# Design review: a helical minibinder against a hemerythrin domain protein

The surface this binder covers is a largely nonpolar stretch of helices, bordered by loops, on a hemerythrin HHE cation binding domain-containing protein from Thalassobacillus. The binder is a helical miniprotein of 79 residues. Every structure and outcome here comes from computational prediction, and none has been tested experimentally.

Target sequence: MSHECAGIQVESGTKLSAPLQHLKDEHPILLGMMDELEDLAEQLKAVGEAHTNLLRLREEVVLFMEELLPHSEKEEGFLFPMLGSYIGKETGPIVVMEYQHEMAKENFEAYLRGTFDLSETITAKEAEKLYNRVIEGCSILISHFHKEENVLFPMAENMLTDVDKAALMKHYKIS

Starting binder: SEEERRSARRQLAFWEEVAKEQKKDVEKLARQIEEVLAAGDESEESRERLISLKLQYIVHHAYYEDSLDRIESYRRALA

Folding the sequences together gives this model.
């Protein structure tokens, strides 16, 4: 139950204008990809044939990163700095959001590095560590997207000016 | 595993430090809201400032609560 502070409530049902809705609209595709990555990684972790299966998962992680990085850049390059001018950049929500982006990307990048030139003799224990990188990256981002949709984007909609929103539309190339 | 416990301890330390700073932010915003209310200024500028402070408070508080939840989760994992 949200606690009402001075008669203002921030709800996940807030109607978002074009630039914030654009970012939110990218989440279902990314969430669907992460659901599949997480399921695949968990299944493959439970069976043998690590060399083949890690390379199979690698292909899916590459495709996911191709979708994730442009989305992440829109937030890191434009939205987060802009919000930071309103709510602070040195502590608080923006620092958390940037940390979560960094940690999630680090997990997927570590997976990609660990599966580049993958040894045919990789052990089950080594493979488990790599699968867990994908699972952890997904866990971080799923939680992160949920917080954006329920808290950050509604707050941004209420706080950003029309000028701010127009600047985001220009950067995101939305008419 | 021992590696998982080391990772959880590092995460716990991070979120504890984040939460400490978030608490300061939340408390500062609460004081600023109280000061605006206590001034009793009914100007449009004062009302706009109050709305801005309340929005800031809500978002900072939500992230602070999230950090406390993460801290609790890591402490359970390490217990």
């Amino acid at each position: 139950m949200s606690h009402e502070c001075a008669g203002i409530q921030v709800e996940s049902g807030t109607k978002l204008s074009a630039p914030l809705q654009h970012l939110k609209d990218e989440h279902p595709i990314l969430l669907g990809m992460m659901d599949e990555l997480e399921d695949l990684a968990e299944q493959l972790k439970a069976v043998g044939e690590a060399h083949t299966n890690l390379l199979r998962l690698r292909e899916e992680v590459v495709l996911f990163m191709e979708e994730l990085l442009p989305h992440s850049e829109k937030e890191e390059g434009f939205l987060f700095p802009m919000l930071g001018s309103y709510i602070g950049k040195e502590t608080g929500p923006i620092v958390v959001m940037e940390y979560q982006h960094e940690m999630a990307k680090e997990n997927f990048e570590a997976y990609l590095r660990g599966t580049f030139d993958l040894s045919e003799t990789i052990t089950a224990k080594e493979a488990e560590k790599l699968y867990n990188r994908v699972i952890e990256g997904c866990s971080i981002l799923i939680s992160h997207f949920h917080k954006e949709e329920n808290v950050l984007f509604p707050m941004a909609e209420n706080m950003l000016t029309d000028v701010d929103k127009a600047a985001l539309m220009k950067h995101y190339k939305i008419s | 595993s021992e590696e998982e416990r080391r990772s959880a301890r590092r995460q716990l330390a991070f979120w504890e430090e984040v939460a400490k700073e978030q608490k300061k932010d939340v408390e500062k915003l609460a004081r600023q809201i109280e000061e605006v209310l206590a001034a009793g200024d009914e100007s449009e500028e004062s009302r706009e400032r109050l709305i801005s402070l309340k929005l800031q408070y809500i978002v900072h508080h939500a992230y602070y609560e999230d950090s406390l939840d993460r801290i609790e989760s890591y402490r359970r994992a390490l217990a």

At the start, the binder's second helix runs from the target's loop around I8, past M155 and V151, to K147. Its first helix lies along target T91, V96 and Y99. Each mutant is built on and compared with the baseline, the best design so far. Mutations always refer to binder residues.

## 1. Y63E

With Y63E, the complex is predicted to form far less readily. Binder Y63, on the second helix, rests against target P93, V96, M97, K147 and V151, whereas the glutamate mutant has no reliable placement on the target. The likely cause is the exchange of a broad aromatic ring for a charge that is costly to bury among mostly nonpolar side chains, even with a lysine nearby. The starting design remains the baseline.

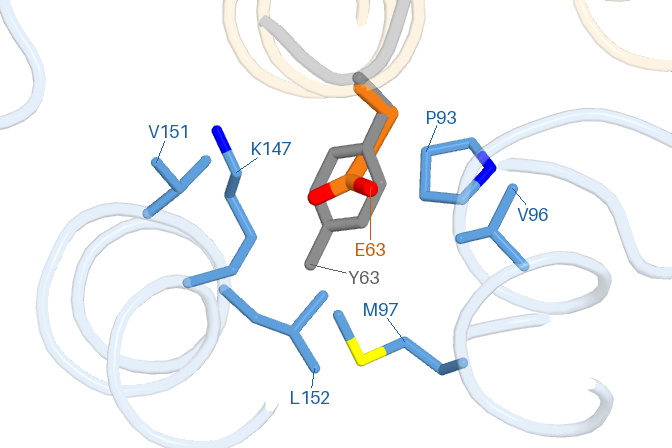
Y63E laid onto the earlier pose near target P93, V96, M97, K147 and V151, with the old side chain gray, the new one orange and target residues blue. Each close-up shows one of several predicted models, with close polar atoms joined by dashes; the text goes by what most predictions agree on, which may be fewer bonds.

## 2. E3Q+F14K+V18R

Against the baseline, E3Q+F14K+V18R loses heavily on predicted affinity. All three sites are on the first helix, where E3 forms a salt bridge with target K129, F14 leans on target Y99, and V18 grazes target V96. No dependable pose emerges for the mutant. Losing the ion pair could hurt, as could replacing two hydrophobic side chains with positive ones, and the effects cannot be separated. The mutations are dropped.

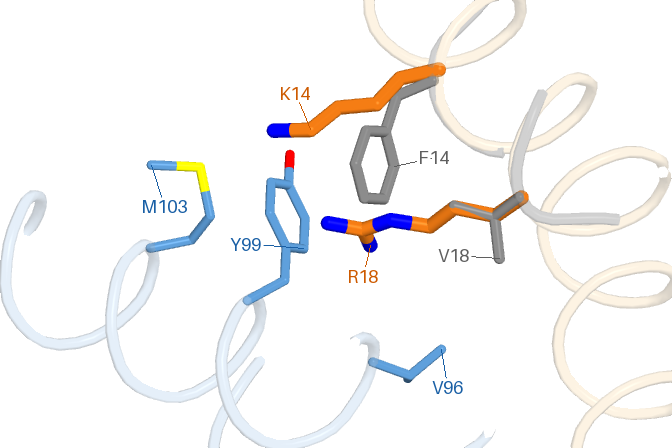
F14K and V18R laid onto the earlier pose, with target V96, Y99 and M103.

## 3. E21F+D25R+Q56G

The E21F+D25R+Q56G mutant is likely to bind much less avidly than the baseline. In the binder's first helix, E21 touches target T91 and D25 hydrogen bonds to it, while Q56 on the second helix just reaches target Y86, I87 and M159. The mutant's position on the target is unresolved. Bulkier side chains may crowd the T91 loop, and glycine may weaken the second helix, but neither is tested alone. The baseline stands.

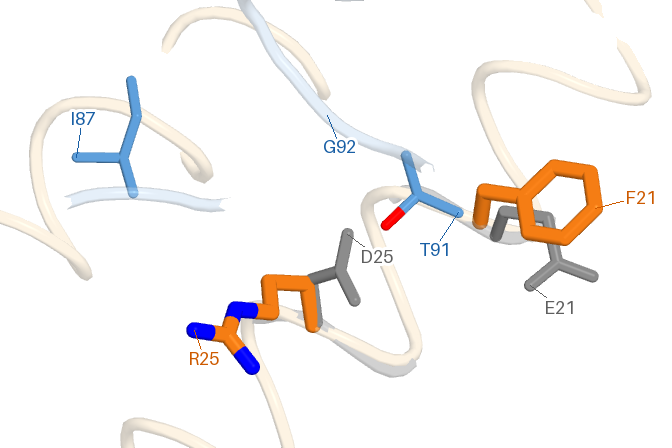
E21F and D25R laid onto the earlier pose, with target I87, T91 and G92.

## 4. Q11S+L55M+D66E

For Q11S+L55M+D66E, the direction of predicted binding is sharply downward. In the baseline, binder Q11 hydrogen bonds to target Y99, L55 nestles against target I8, N158 and M159, and D66 lies against target K147. The substitutions are chemically mild, yet together they leave no trustworthy bound arrangement. With no new contacts to inspect, the cause stays open, and none is kept.

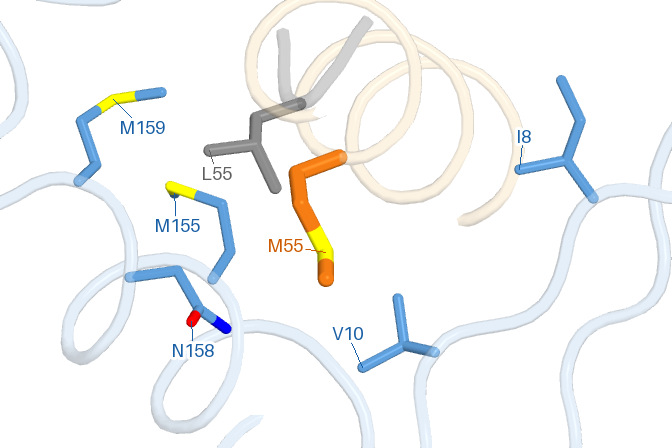
L55M with target I8, V10, M155, N158 and M159.

## 5. H60W+A62V

The takeaway for H60W+A62V is that modelled binding improves greatly. Binder H60 touches target I87 and P93 and hydrogen bonds to the I87 backbone. Tryptophan gives up that bond but covers G92 as well. Two positions along the second helix, valine keeps alanine's contact with target V151 and adds K147. Larger nonpolar side chains plausibly fill this surface better, particularly over a glycine, which leaves backbone exposed to a flat ring.

The pose also shifts. Binder F14 moves from target Y99 to V95, V18 meets target T91, and Q22 hydrogen bonds to the T91 backbone. The salt bridge from binder E3 to target K129 disappears, as does the bond from binder Q11 to target Y99. The gain belongs to the pair and its new pose, and this mutant becomes the baseline.

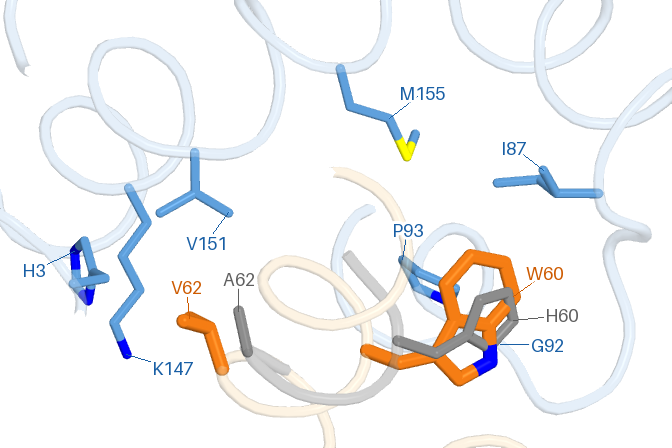
H60W and A62V with target I87, G92, P93, K147, V151 and M155.

## 6. E21D

With E21D, the binder's predicted grip is far looser than before. Binder E21 lies against target T91, and shortening it by one methylene leaves no credible pose. That contact alone does not explain so large an effect. Aspartate holds its charge closer to the backbone and is less favorable in a helix, and either property might matter here. Glutamate stays.

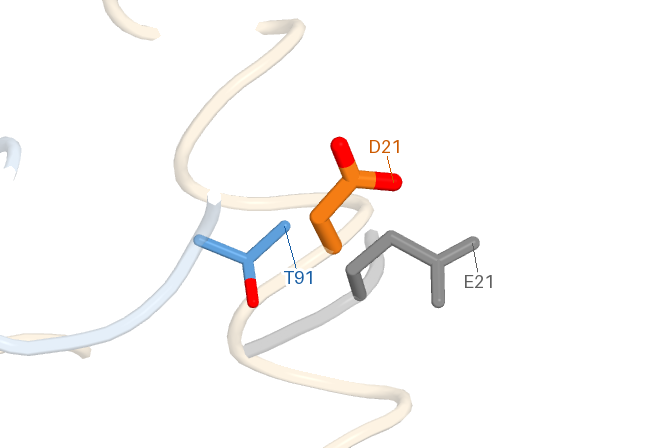
E21D with target T91.

## 7. D66V

If the binder takes D66V, its complex is expected to form more readily. In the current pose, binder D66 hydrogen bonds to target Q100 and forms a salt bridge with target K147. Valine gives up both interactions, stays against K147 and gains target V96. This single change suggests that nonpolar contact is worth more here than the polar bonds, which must repay the cost of stripping water from a carboxylate. D66V joins the baseline.

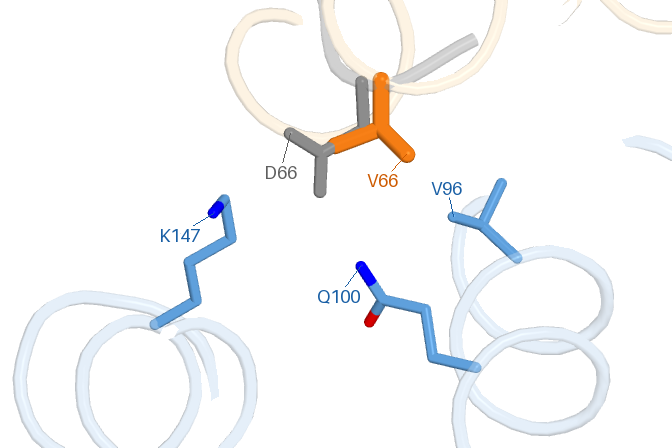
D66V with target V96, Q100 and K147.

## 8. W15F+E45A+R70I

W15F+E45A+R70I wins on predicted affinity against the baseline. Binder W15 spans target V96 and Y99, while the smaller phenylalanine keeps only Y99. Isoleucine takes over arginine's contact with the same tyrosine, and binder Y74 now settles against it too. Position 45 has no lasting target contact as either residue. A more hydrophobic cluster around target Y99 is a reasonable explanation, though no single mutation can be credited. All three are carried forward.

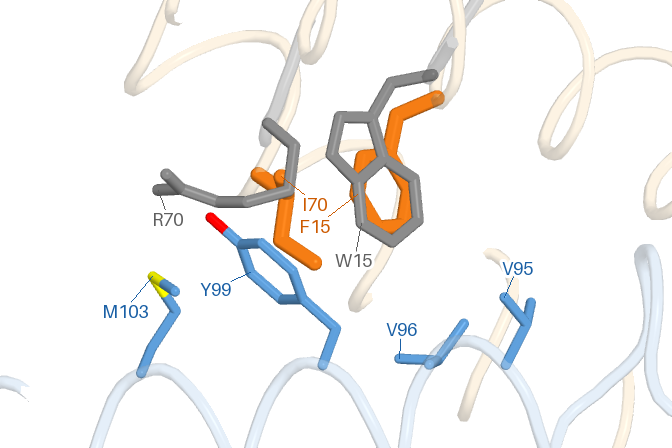
W15F and R70I with target V95, V96, Y99 and M103.

## 9. K54Q+Y74L

The K54Q+Y74L mutant is likely to bind about as well as the baseline. Binder K54 touches target I8 and hydrogen bonds to the Q9 backbone, and glutamine holds neither contact. Binder Y74 both contacts and hydrogen bonds to target Y99, which leucine only brushes. Elsewhere, binder Y57 leaves target I8, and binder Q11 regains its bond to Y99. The lost contacts may be minor, or the regained bond may offset them. The baseline is unchanged.

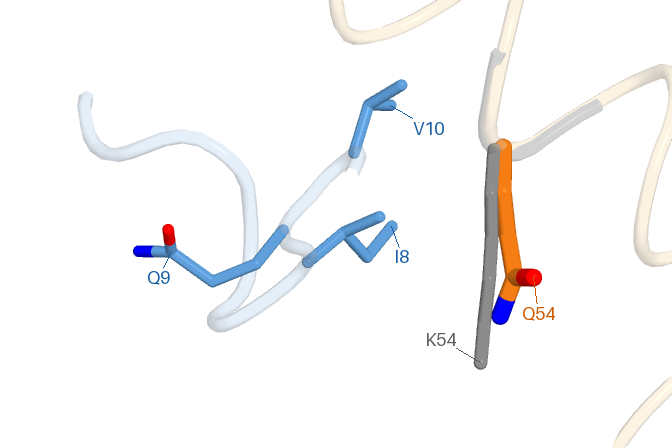
K54Q with target I8, Q9 and V10.

## 10. E27P+Y63F

For E27P+Y63F, predicted binding moves neither up nor down to any real degree. Phenylalanine at binder position 63 keeps tyrosine's contacts with target P93, V96, M97 and K147. Read alongside Y63E, this suggests that the ring matters and the hydroxyl is dispensable. Position 27 makes no steady target contact before or after, and the proline shows no net cost here despite its tendency to break helices. Neither mutation is adopted.

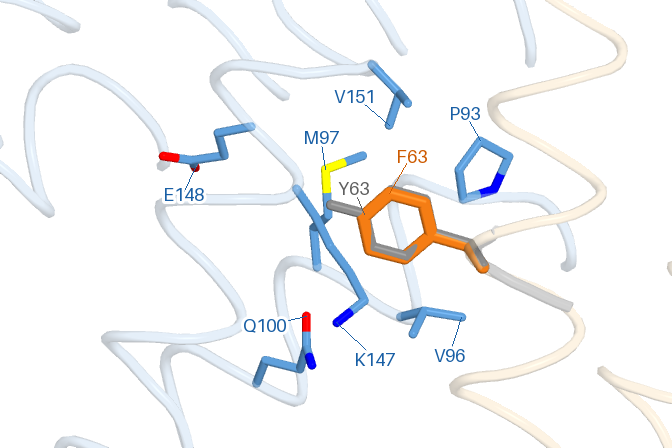
Y63F with target P93, V96, M97, Q100, K147, E148 and V151.

## 11. I58T

The takeaway for I58T is that computed binding holds steady. Threonine sits against target V10 and V151 just as isoleucine does, although neighboring binder Y57 loses touch with target C5. Both side chains branch at the beta carbon, so threonine probably preserves enough of the shape despite being smaller and more polar. The baseline keeps I58.

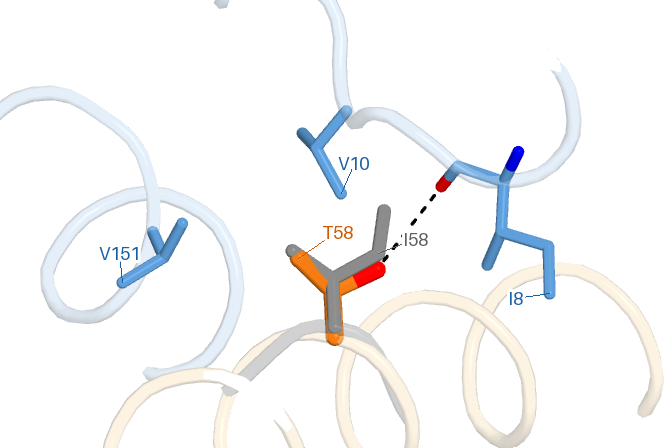
I58T with target I8, V10 and V151.

## 12. I33F+V59A+V62I

With I33F+V59A+V62I, the modelled grip is about as tight as before. Binder position 33 still touches target I8, and position 62 still meets target K147 and V151. Alanine at 59 only skims target P93, V151 and M155, where valine sits snugly. Binder V18 also loses target V95, and binder I58 loses target V151. Added bulk at 33 or 62 may compensate, so V59A cannot be assumed harmless alone. The set is not retained.

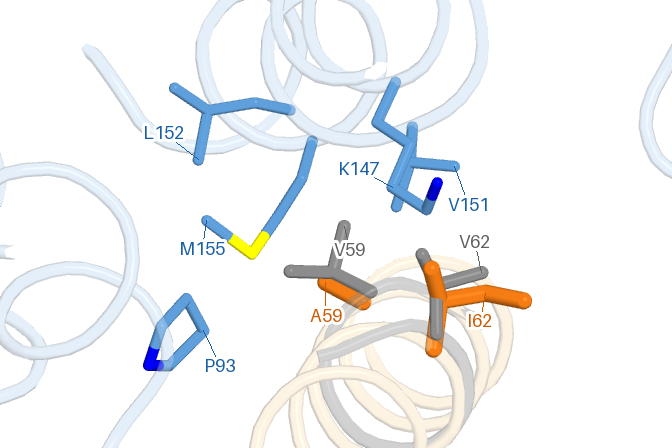
V59A and V62I with target P93, K147, V151, L152 and M155.

## 13. Q11W+F15M+A30M

With Q11W+F15M+A30M, the complex is predicted to form much less readily. Binder Q11 hardly reaches target Y99, whereas tryptophan lies against both Y99 and M103. Methionine at 15 keeps the Y99 contact, and position 30 remains without a steady target partner. Farther away, binder Q22 gains contact with target T91 but loses its bond to the G92 backbone, and binder L55 loses target P154 and M155. Local gains may thus come at the expense of the fit elsewhere, though the responsible mutation is unknown. The baseline stands.

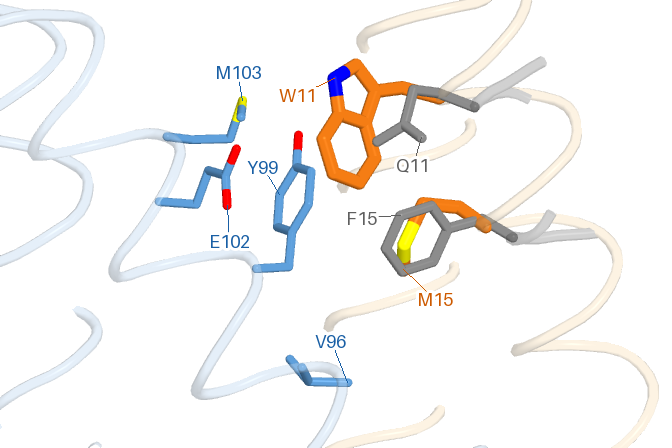
Q11W and F15M with target V96, Y99, E102 and M103.

## 14. E21S

E21S ties with the baseline on predicted affinity. Serine maintains glutamate's contact with target T91 and adds a hydrogen bond to it. Binder position 21 therefore seems to need neither length nor charge. The loss with E21D, seen on an earlier baseline, may instead reflect a carboxylate held in an awkward place. E21 is retained.

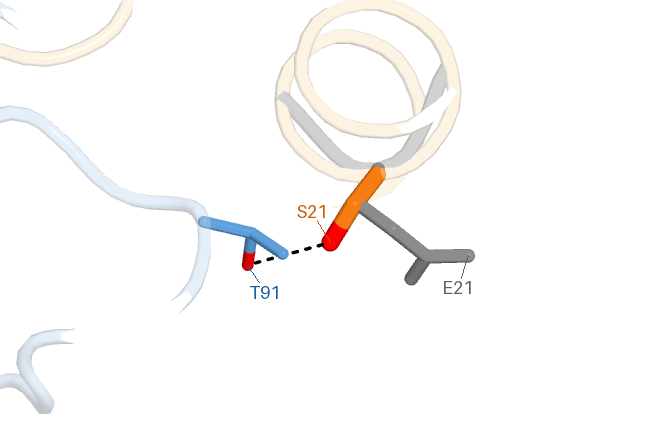
E21S with target T91.

## 15. Y57N

The Y57N mutant is expected to bind about as avidly as the baseline. Binder Y57 rests on target C5 and I8, while asparagine has no persistent target contact. This loop near the target's N terminus may be flexible enough that covering it with a ring contributes little. Y57 stays.

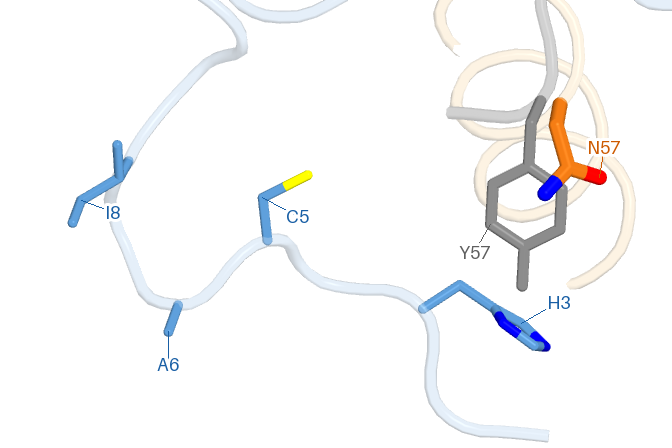
Y57N with target H3, C5, A6 and I8.

## What the target wants

The best design is mutant 8, which carries W15F+E45A+H60W+A62V+D66V+R70I. It is predicted to bind far better than the starting design, with a confidently modelled interface.

Final binder: SEEERRSARRQLAFFEEVAKEQKKDVEKLARQIEEVLAAGDESEASRERLISLKLQYIVWHVYYEVSLDIIESYRRALA

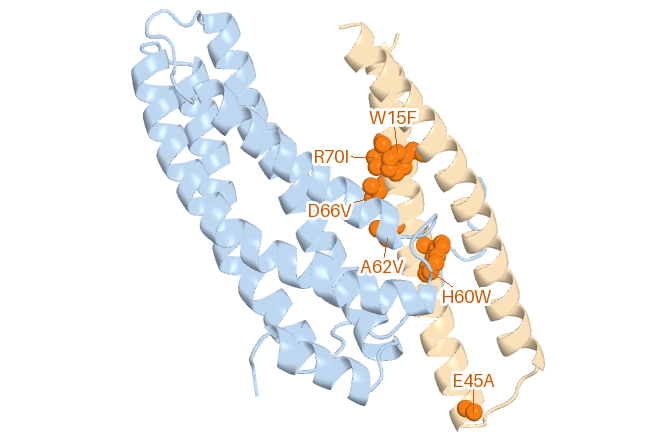
The final complex, with the target pale blue, the binder pale orange and side chains that differ from the start as orange spheres.

The predictions favor a nonpolar face along the binder's second helix. Its center is an aromatic ring at 63, either tyrosine or phenylalanine, over target P93, V96, M97 and K147. Beside it, they favor tryptophan at 60 over target I87, G92 and P93, together with a branched hydrophobic residue at 62 against K147 and V151. At 66, valine is preferred to aspartate, even at the price of a salt bridge. Binder F15 and I70, favored as part of a group, gather around target Y99, while L55 and V59 cover target M155.

The contacts of binder 54, 57 and 74 appear more negotiable, and threonine at 58 and serine at 21 are tolerated. The clearest things to avoid are glutamate at 63 and aspartate at 21. With less certainty, since they appear only in combinations, the predictions also disfavor positive charges at 14 and 18, bulky residues facing target T91, and tryptophan at 11 with methionines at 15 and 30.